Reshaping a minibinder against a Paenibacillus 3D domain-containing protein

The surface this binder covers is mainly one face of a lysine-rich helix, where leucine, isoleucine and valine side chains lie among charged neighbours. It belongs to a 3D domain-containing protein from Paenibacillus, and the binder is a helical design of 68 residues. Every structure and outcome here is predicted, and none comes from measurement.

Target sequence: MKNTTITKQETQIAKLDKIKQVKHKNDTYKWERFELTAYTNNQGRSVHSKDYGRTASGKMTKAGETIATDWRVLPKGTVVYIDGVGRRVVQDKGGAIKGHRIDVYVRTEHEAEQFGRKKHVKVRVIKWGENKNRK

Starting binder: NEDKDLEDFKEYLAEQDPEVAEIFENALKKYPKKFKKALRKIKKKGGLSGDEIMQEMFDAFIKIMENQ

Co-folded model of the target and the binder:
């Protein structure tokens, strides 16, 4: 014998739980303003003869994906949406990239020059990275 | 325009989770006056950015669903 009323309440509870879960994530996805620049493997900050293209996370740079941040502000593995730029993944860091600054990996020096320096760019976190693997 | 604002809110939800946007759309059909009343209260506060309005509407959405 089925109890349709109980099943309906359980479905409504599940919907509410889903809405609350998404709202909770949304509350952590606040827009913050960052200063943006762009970099390549060959621009001056990437002068490296031994680890060309390898980011601080160990992953290789990938155009359309890789950004460098201050990991105390945006931890390694954090996925962000950058207004005017799109989704990016925190995979790198650099000595000059501190606070509310993001360096966007691009493939060519021409692209980096066209990107320029952008101030007060809206950025929201889609998914926070974990501080690190403990192992 | 309240209809436009509610459509904007649906799109805001869809960016985050399409299933939640569908739940909102169905709820709006059932309780249109409650959502419009909530929107009016939020806009009456004045001085809110577009994102702040969306966050407040999200809270109102939860409250309306909790009461149903």
């Amino acid at each position: 014998m089925k109890n349709t009323t109980i099943t309906k309440q359980e479905t409504q509870i599940a919907k509410l739980d889903k809405i609350k879960q998404v709202k909770h994530k949304n509350d952590t996805y606040k827009w913050e303003r960052f200063e943006l620049t762009a970099y390549t493997n060959n621009q001056g900050r990437s002068v490296h003869s031994k680890d060309y293209g390898r980011t601080a996370s160990g992953k290789m740079t990938k155009a359309g994906e890789t950004i460098a941040t201050d990991w105390r502000v945006l931890p390694k593995g954090t996925v962000v949406y950058i207004d005017g730029v799109g989704r990016r993944v925190v995979q790198d860091k650099g000595g000059a990239i501190k606070g509310h600054r993001i360096d966007v990996y691009v493939r060519t020096e021409h692209e980096a020059e066209q990107f320029g320096r952008k101030k007060h760019v809206k950025v929201r976190v889609i998914k926070w990275g974990e501080n690190k693997n403990r192992k | 325009n309240e209809d436009k604002d509610l459509e904007d809110f649906k799109e805001y939800l869809a960016e985050q989770d399409p299933e939640v946007a569908e739940i909102f759309e169905n709820a709006l059909k059932k309780y249109p006056k409650k959502f419009k009343k909530a929107l009016r209260k939020i806009k009456k506060k004045g001085g809110l950015s577009g994102d702040e309005i969306m966050q407040e509407m999200f809270d109102a959405f939860i409250k309306i669903m909790e009461n149903q």

Each round makes substitutions in the best design so far. Residues belong to the binder unless described as the target's.

Round 1 makes Gln16Trp in helix 1, with Asp51Asn and Phe58Ile in helix 4. Gln16 hydrogen-bonds to target Asn26, Asp51 touches target Trp31, and Phe58 covers target Ile19, Val22 and Lys23. The modelled interface after these substitutions is plausibly more stable, and all three are kept. Trp16 spreads across target Val22, Lys25, Asn26, Tyr29 and Arg124, Asn51 adds a backbone hydrogen bond to target Asp83, and Ile58 meets target Lys23 and Asn26. The wider coverage may outweigh the loss of Asp17's salt bridge to target Lys18.

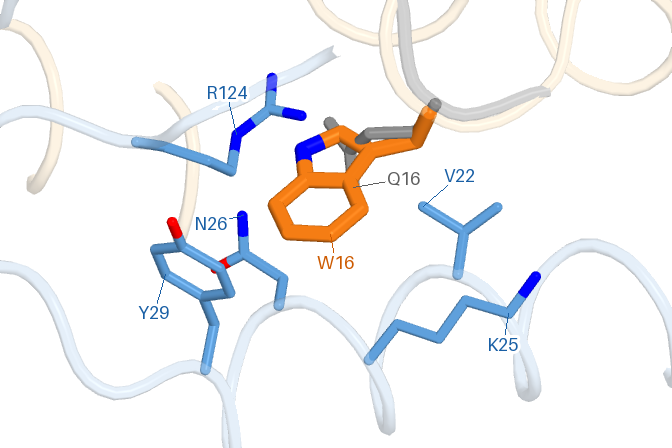
Gln16Trp, with the old binder laid onto the new pose, shows the old side chain in gray, the new in orange, and target Val22, Lys25, Asn26, Tyr29 and Arg124 in blue. Throughout, dashed lines are the polar contacts of just the one model drawn; the text goes by what most predictions agree on, which may be fewer bonds.

Round 2 changes Tyr12 in helix 1, which hydrogen-bonds to target Asn26 and touches target Tyr81, along with Gly50 and Asn51 beside target Asp83. With Tyr12Trp, Gly50Asp and Asn51Ser, predicted binding holds steady, and the best design so far stays. Trp12 keeps packing but lacks the hydrogen bond, Asp50 reaches target Gly84 while nearing the like charge of target Asp83, and Ser51 leaves target Trp31. Gains and losses may cancel.

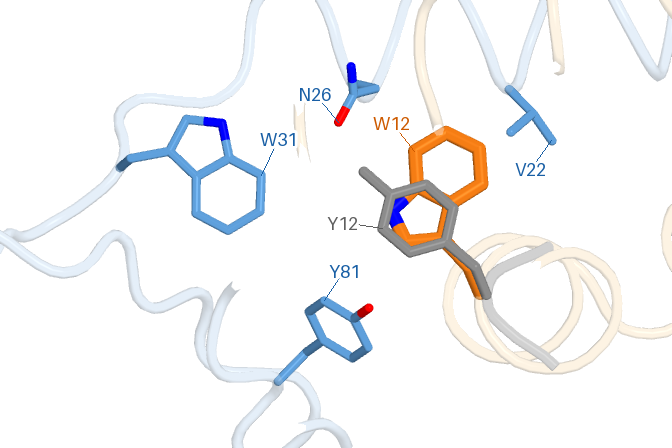
Tyr12Trp is shown with target Asn26, Trp31 and Tyr81.

Round 3 tries Trp16Tyr, Asn51Asp and Gln55Asp. Trp16 and Asn51 have their round 1 contacts, and Gln55 in helix 4 hydrogen-bonds to target Asn26. The variant shows poorer predicted binding and is dropped. Tyr16 gains hydrogen bonds to target Asn26 and Arg124, but Asp51 loses the backbone bond to target Asp83. Asp55 pairs with target Lys23 yet sits near target Asp27, so repulsion may contribute.

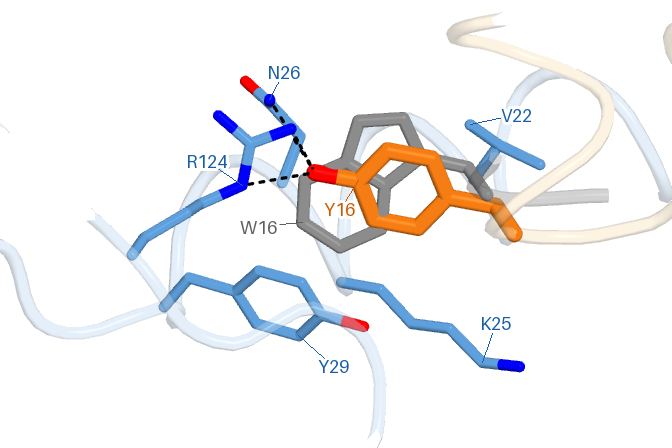
Trp16Tyr is shown with target Val22, Asn26, Tyr29 and Arg124.

Round 4 combines Glu19Gln and Val20Tyr in helix 2 with Gln55His. Glu19 forms a salt bridge with target Lys18, Val20 nestles among target Lys18, Ile19 and Val22, and Gln55 bonds to target Asn26. The expected effect is that binding gets far weaker, and the set is discarded. The variant cannot be placed reliably on the target, so crowding by the tyrosine is only a guess.

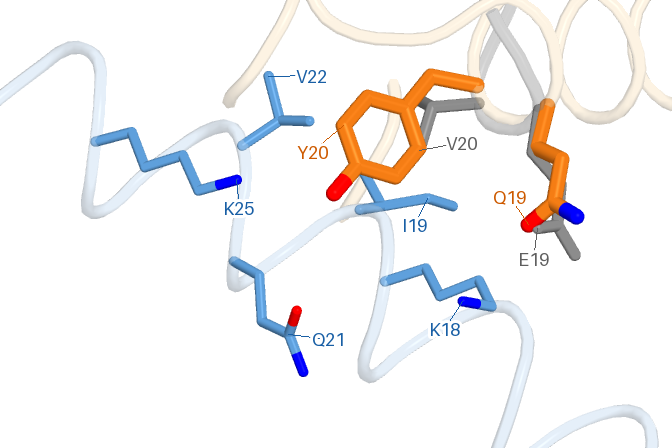
Val20Tyr and Glu19Gln are laid onto the earlier design's pose beside target Lys18, Ile19 and Val22.

Round 5 makes Leu13Val and Glu15Asp in helix 1 and Phe61Thr in helix 4. Leu13 grazes target Val22, Glu15 pairs with target Arg87 and touches target Ile126, and Phe61 rests on target Ile19. The interface is predicted to be far less stable, so none is kept. No dependable binding geometry emerges. Exchanging a large nonpolar ring for threonine may weaken both the packing and the helix itself.

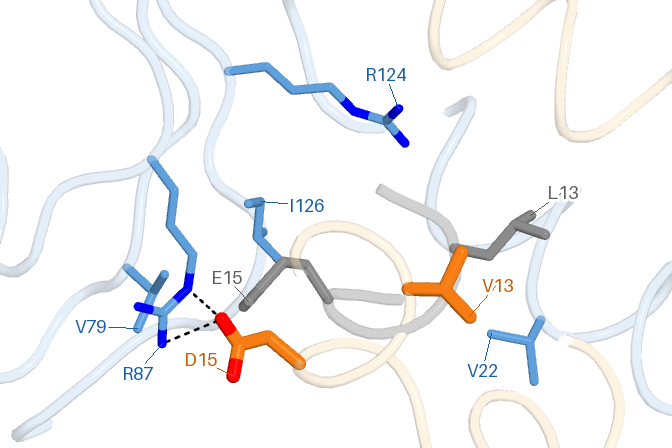
Glu15Asp and Leu13Val are shown with target Val22, Arg87 and Ile126.

Round 6 introduces Tyr12Arg, Glu19Asp and Asn51Asp. Tyr12 contacts target Asn26 and Tyr81, Glu19 target Lys18, and Asn51 target Trp31 and Asp83. Computed binding holds steady against the best design so far, which remains in place. Arg12 retains only target Tyr81, and Asp19 preserves the salt bridge. Asp51 keeps its backbone bond this time, hydrogen-bonds to target Trp31 and pairs with target Lys122, perhaps offsetting hydrogen bonds lost elsewhere.

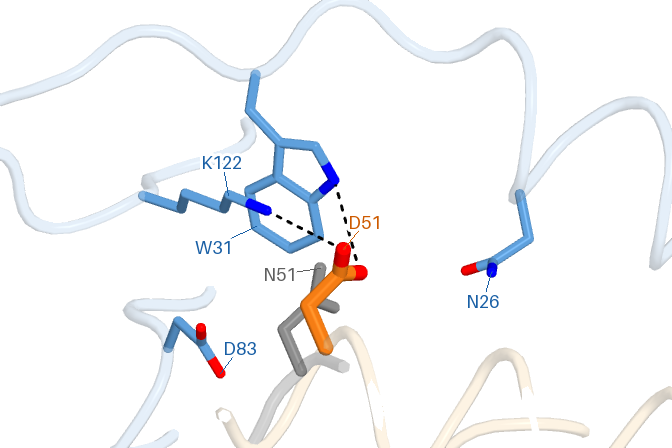
Asn51Asp is shown with target Trp31, Asp83 and Lys122.

Round 7 pairs Leu13Val with Phe61Tyr, changing residues that brush target Val22 and lie against target Ile19, respectively. The variant shows poorer modelled binding and is set aside. Val13 makes no lasting contact, while Tyr61 still meets target Ile19. Neighbouring Ile62 loses that residue, however, and Asn51 loses its backbone bond, suggesting that helix 4 sits less well.

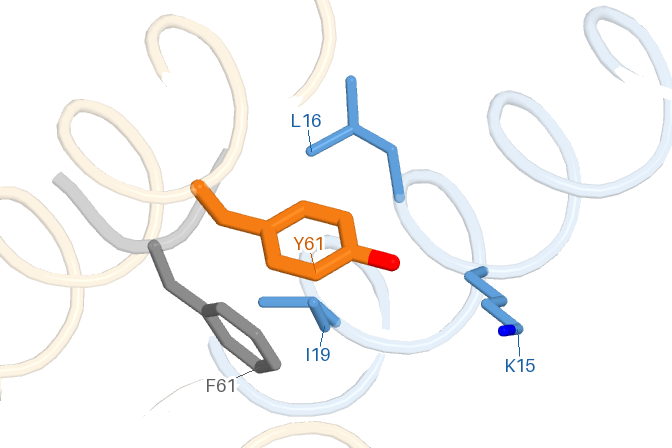
Phe61Tyr is shown with target Lys15, Leu16 and Ile19, the old binder laid onto the new pose.

Round 8 tries Asp17Ala, Ile23Thr and Glu66Pro. Asp17, in a loop, skims target Val22, and Ile23 in helix 2 touches target Lys15. Glu66 in helix 4 lies against target Leu16 and pairs with target Lys20. The predicted effect is that binding gets much weaker, and the variant is dropped. There is no trustworthy complex to inspect, but proline removes the charge and may disrupt the end of the helix.

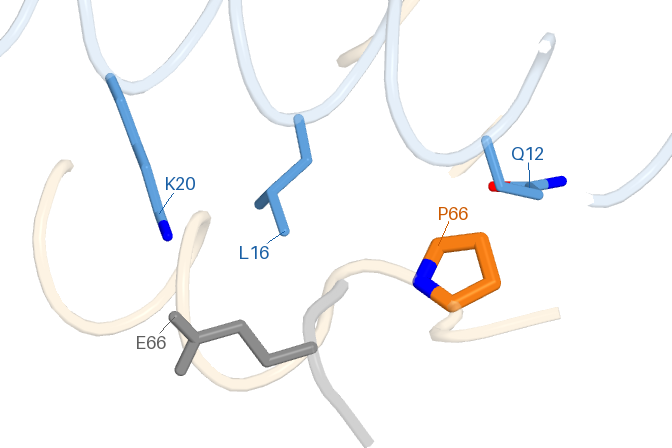
Glu66Pro is laid onto the earlier design's pose beside target Gln12, Leu16 and Lys20.

Round 9 enlarges two residues at the edge of target Val22, through Leu13Phe and Asp17Glu. The modelled interface is plausibly less stable, and neither is kept. Both new side chains press against that valine, and Glu17 pairs with target Lys25. Meanwhile Gln55 loses target Asn26 and Met65 loses target Ile19, so the local gains may come at the cost of fit elsewhere.

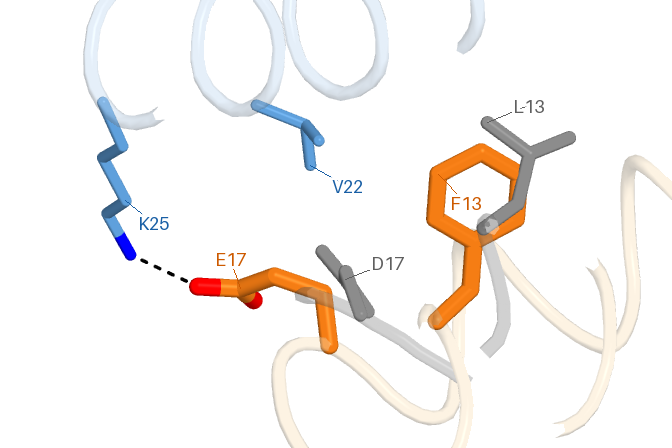
Asp17Glu and Leu13Phe are shown with target Val22 and Lys25.

Round 10 changes the glutamates that pair with target Arg87, Lys18 and Lys20, respectively. With Glu15Tyr, Glu19Arg and Glu66Asp, predicted binding deteriorates, and the glutamates stay. Tyr15 lies against target Arg87 and Ile126, Arg19 brings positive charge near target Lys18, and Asp66 touches only target Leu16. Poorer charge matching to this basic surface is a likely cause.

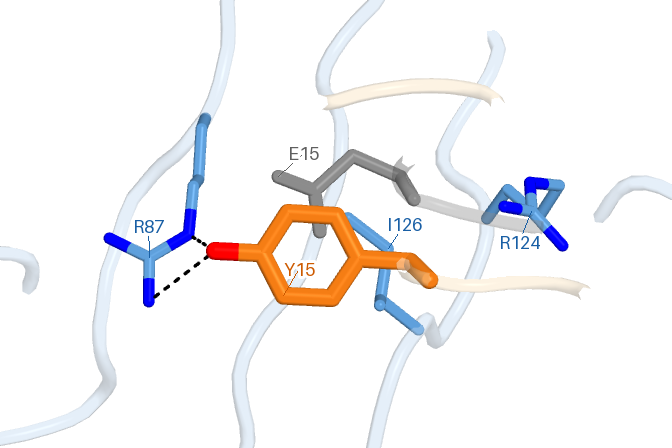
Glu15Tyr is shown with target Arg87, Arg124 and Ile126.

Round 11 makes Glu19Leu alone, replacing the salt-bridge partner of target Lys18. The variant shows essentially unchanged predicted binding and is not adopted. Leu19 hardly reaches the lysine. This bridge therefore seems to contribute little, as is common when water competes for charged groups.

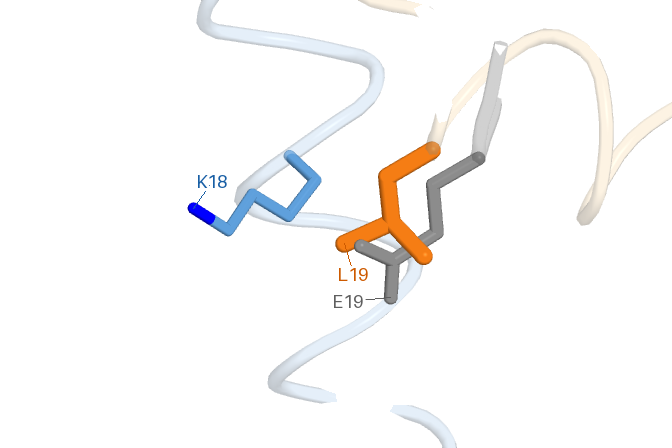
Glu19Leu is shown with target Lys18.

Round 12 makes Trp16Ile and Gln55Lys. Trp16 spans target Val22, Lys25, Asn26, Tyr29 and Arg124, while Gln55 hydrogen-bonds to target Asn26. The expected effect is that binding gets stronger, and both carry forward. Ile16 covers the same patch apart from target Arg124, Lys55 lightly brushes target Asn26 and Asp27, and Tyr12 now also packs against target Asn26. A compact nonpolar residue may fit better, or the lysine may suit the nearby acid, but the two effects cannot be separated.

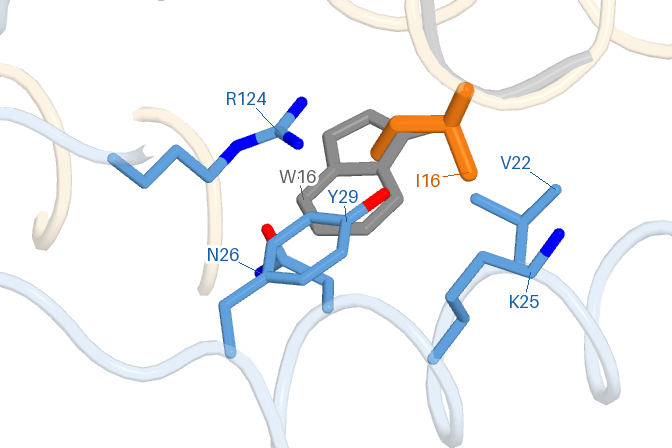
Trp16Ile is shown with target Val22, Lys25, Asn26, Tyr29 and Arg124.

Round 13 combines Tyr12Trp, Tyr31Asn and Asn51Ser. Tyr12 contacts target Asn26 and Tyr81, loop residue Tyr31 has no consistent target partner, and Asn51 meets target Trp31 and Asp83. The computed interface is plausibly more stable, and all three are kept. Trp12 hydrogen-bonds to target Asn26 and lies among target Tyr29, Trp31 and Tyr81. Ser51 adds hydrogen bonds to target Asp83 and Lys122, and Glu15 pairs with target Arg124. Trp12 and Ser51 lack these extra contacts in round 2, so their value probably depends on the surrounding sequence.

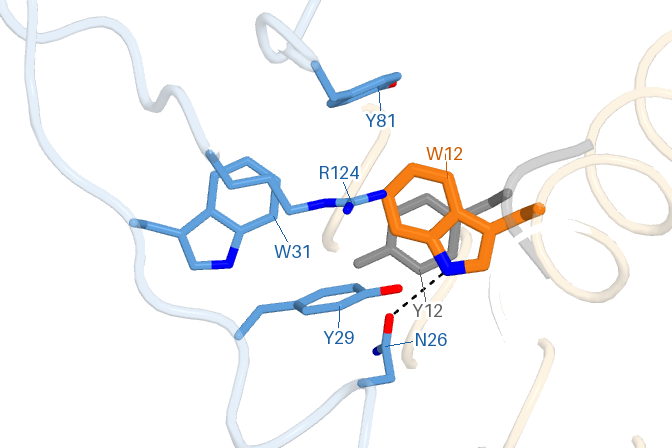
Tyr12Trp is shown with target Asn26, Tyr29, Trp31 and Tyr81.

Round 14 changes Glu15, now paired with target Arg124, and Glu66, paired with target Lys20. With Glu15Tyr and Glu66Asp, predicted binding deteriorates, and the best design so far stands. Tyr15 rests on target Arg87 and Ile126 and Asp66 on target Leu16, but neither forms a salt bridge. Together with round 10, this suggests that at least one of these glutamates matters.

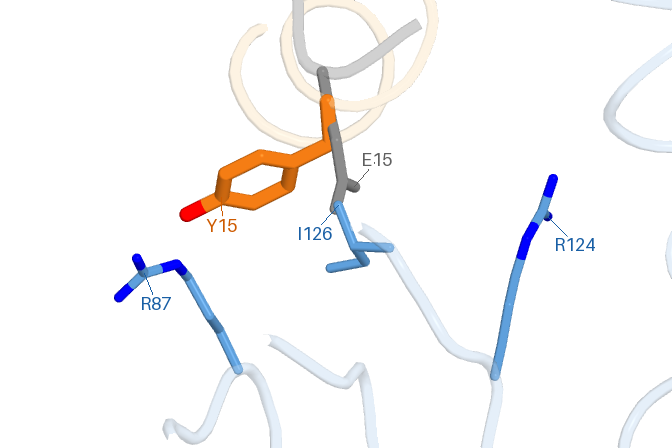
Glu15Tyr is drawn beside target Arg87, Arg124 and Ile126.

Round 15 tries Trp12Met, Ile58Asn and Phe61Leu. Trp12 occupies the target's aromatic patch, Ile58 touches target Lys23 and Asn26, and Phe61 meets target Ile19. The variant shows far poorer predicted binding and is discarded. Met12 touches target Tyr81 and Ile126 with no hydrogen bond, Asn58 keeps only target Lys23, and Leu61 still reaches target Ile19. Glu15 and Ser51 lose their round 13 gains, so the altered packing may unsettle polar contacts too.

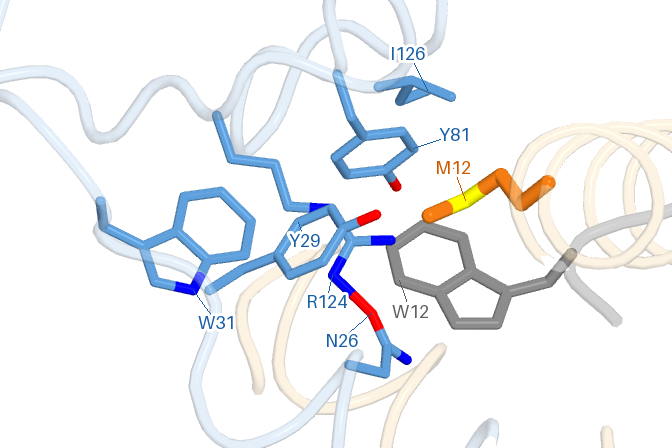
Trp12Met is shown with target Asn26, Tyr29, Trp31, Tyr81 and Ile126.

Round 16 makes Val20Met, at the position facing target Lys18, Ile19 and Val22. The expected effect is that binding gets neither stronger nor weaker, so valine stays. Met20 touches the same residues, suggesting that a flexible nonpolar chain is tolerated here but adds little.

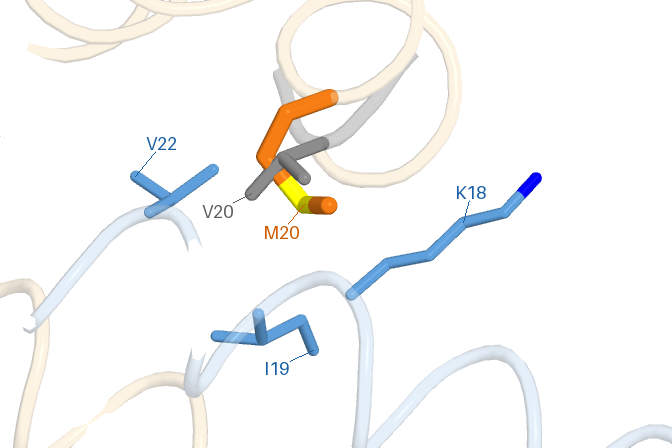
Val20Met is shown with target Lys18, Ile19 and Val22.

Round 17 makes Gly50Asp at the start of helix 4, where the glycine has a backbone hydrogen bond to target Asp83. The modelled interface is plausibly more stable, and the substitution is kept. Asp50 makes the same bond and Trp12 loses its contact with target Trp31, so the contacts do not explain the gain. Aspartate may steady the helix's first turn, although the round 2 combination containing it brings no net benefit.

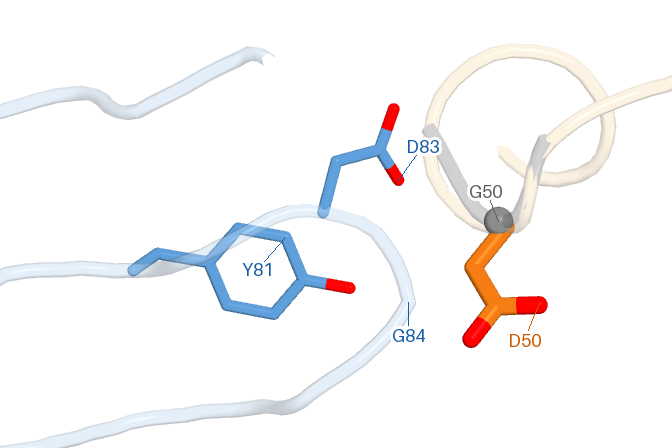
Gly50Asp is shown with target Tyr81, Asp83 and Gly84.

Round 18 combines Glu15Asn, Phe61Leu and Met65Asn. Glu15 pairs with target Arg124, Phe61 touches target Ile19, and Met65 in helix 4 covers target Leu16 and Ile19, with a backbone bond to target Gln12. Predicted binding deteriorates sharply against the best design so far, and none is kept. Asn15 trades its salt bridge for contact with target Ile126 and Lys127, Leu61 still meets target Ile19, and Asn65 loses target Leu16. Lost charge pairing and thinner nonpolar cover may both contribute.

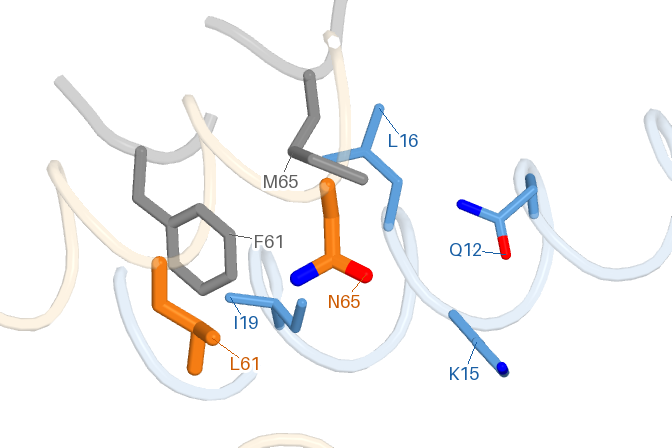
Met65Asn and Phe61Leu are shown with target Gln12, Lys15, Leu16 and Ile19.

The best design overall comes from round 17 and carries Tyr12Trp, Gln16Ile, Tyr31Asn, Gly50Asp, Asp51Ser, Gln55Lys and Phe58Ile relative to the start. Its predicted binding is far better than the starting binder's, and its interface is modelled with confidence.

Final binder: NEDKDLEDFKEWLAEIDPEVAEIFENALKKNPKKFKKALRKIKKKGGLSDSEIMKEMIDAFIKIMENQ

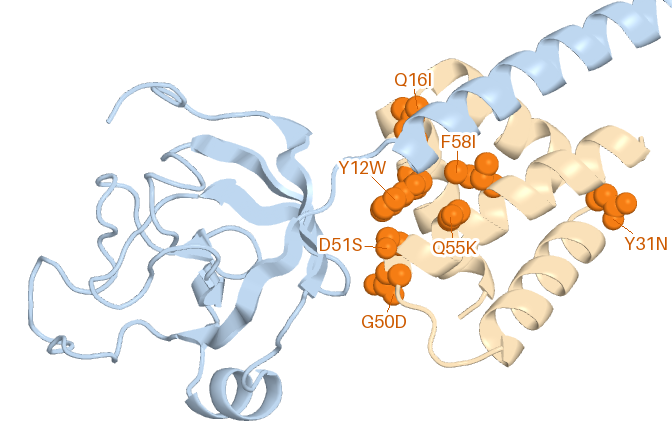
The final complex shows the target in pale blue and the binder in pale orange, with side chains that differ from the start as orange spheres.

The predictions favor nonpolar cover along the target's helix. Ile16 and Val20 lie around target Val22, Ile58 against target Lys23 and Asn26, and Phe61, Ile62 and Met65 around target Ile19. Beyond this strip, they favor tryptophan at binder position 12, by target Asn26 and Tyr81, and small polar residues, Ser49, Asp50 and Ser51, hydrogen-bonding to target Asp83. Glutamates suit binder positions 15 and 66, where they reach target Arg124 and Lys20, whereas position 19 can give up its charge.

The predictions disfavor replacing those two glutamates together or putting small polar residues into the nonpolar strip. Every variant that replaces Phe61 or Leu13 also fares worse, as do those with tyrosine at binder position 20 or proline at 66. These warnings all come from combined substitutions, so they mark choices to treat with caution without fixing the blame on any one of them.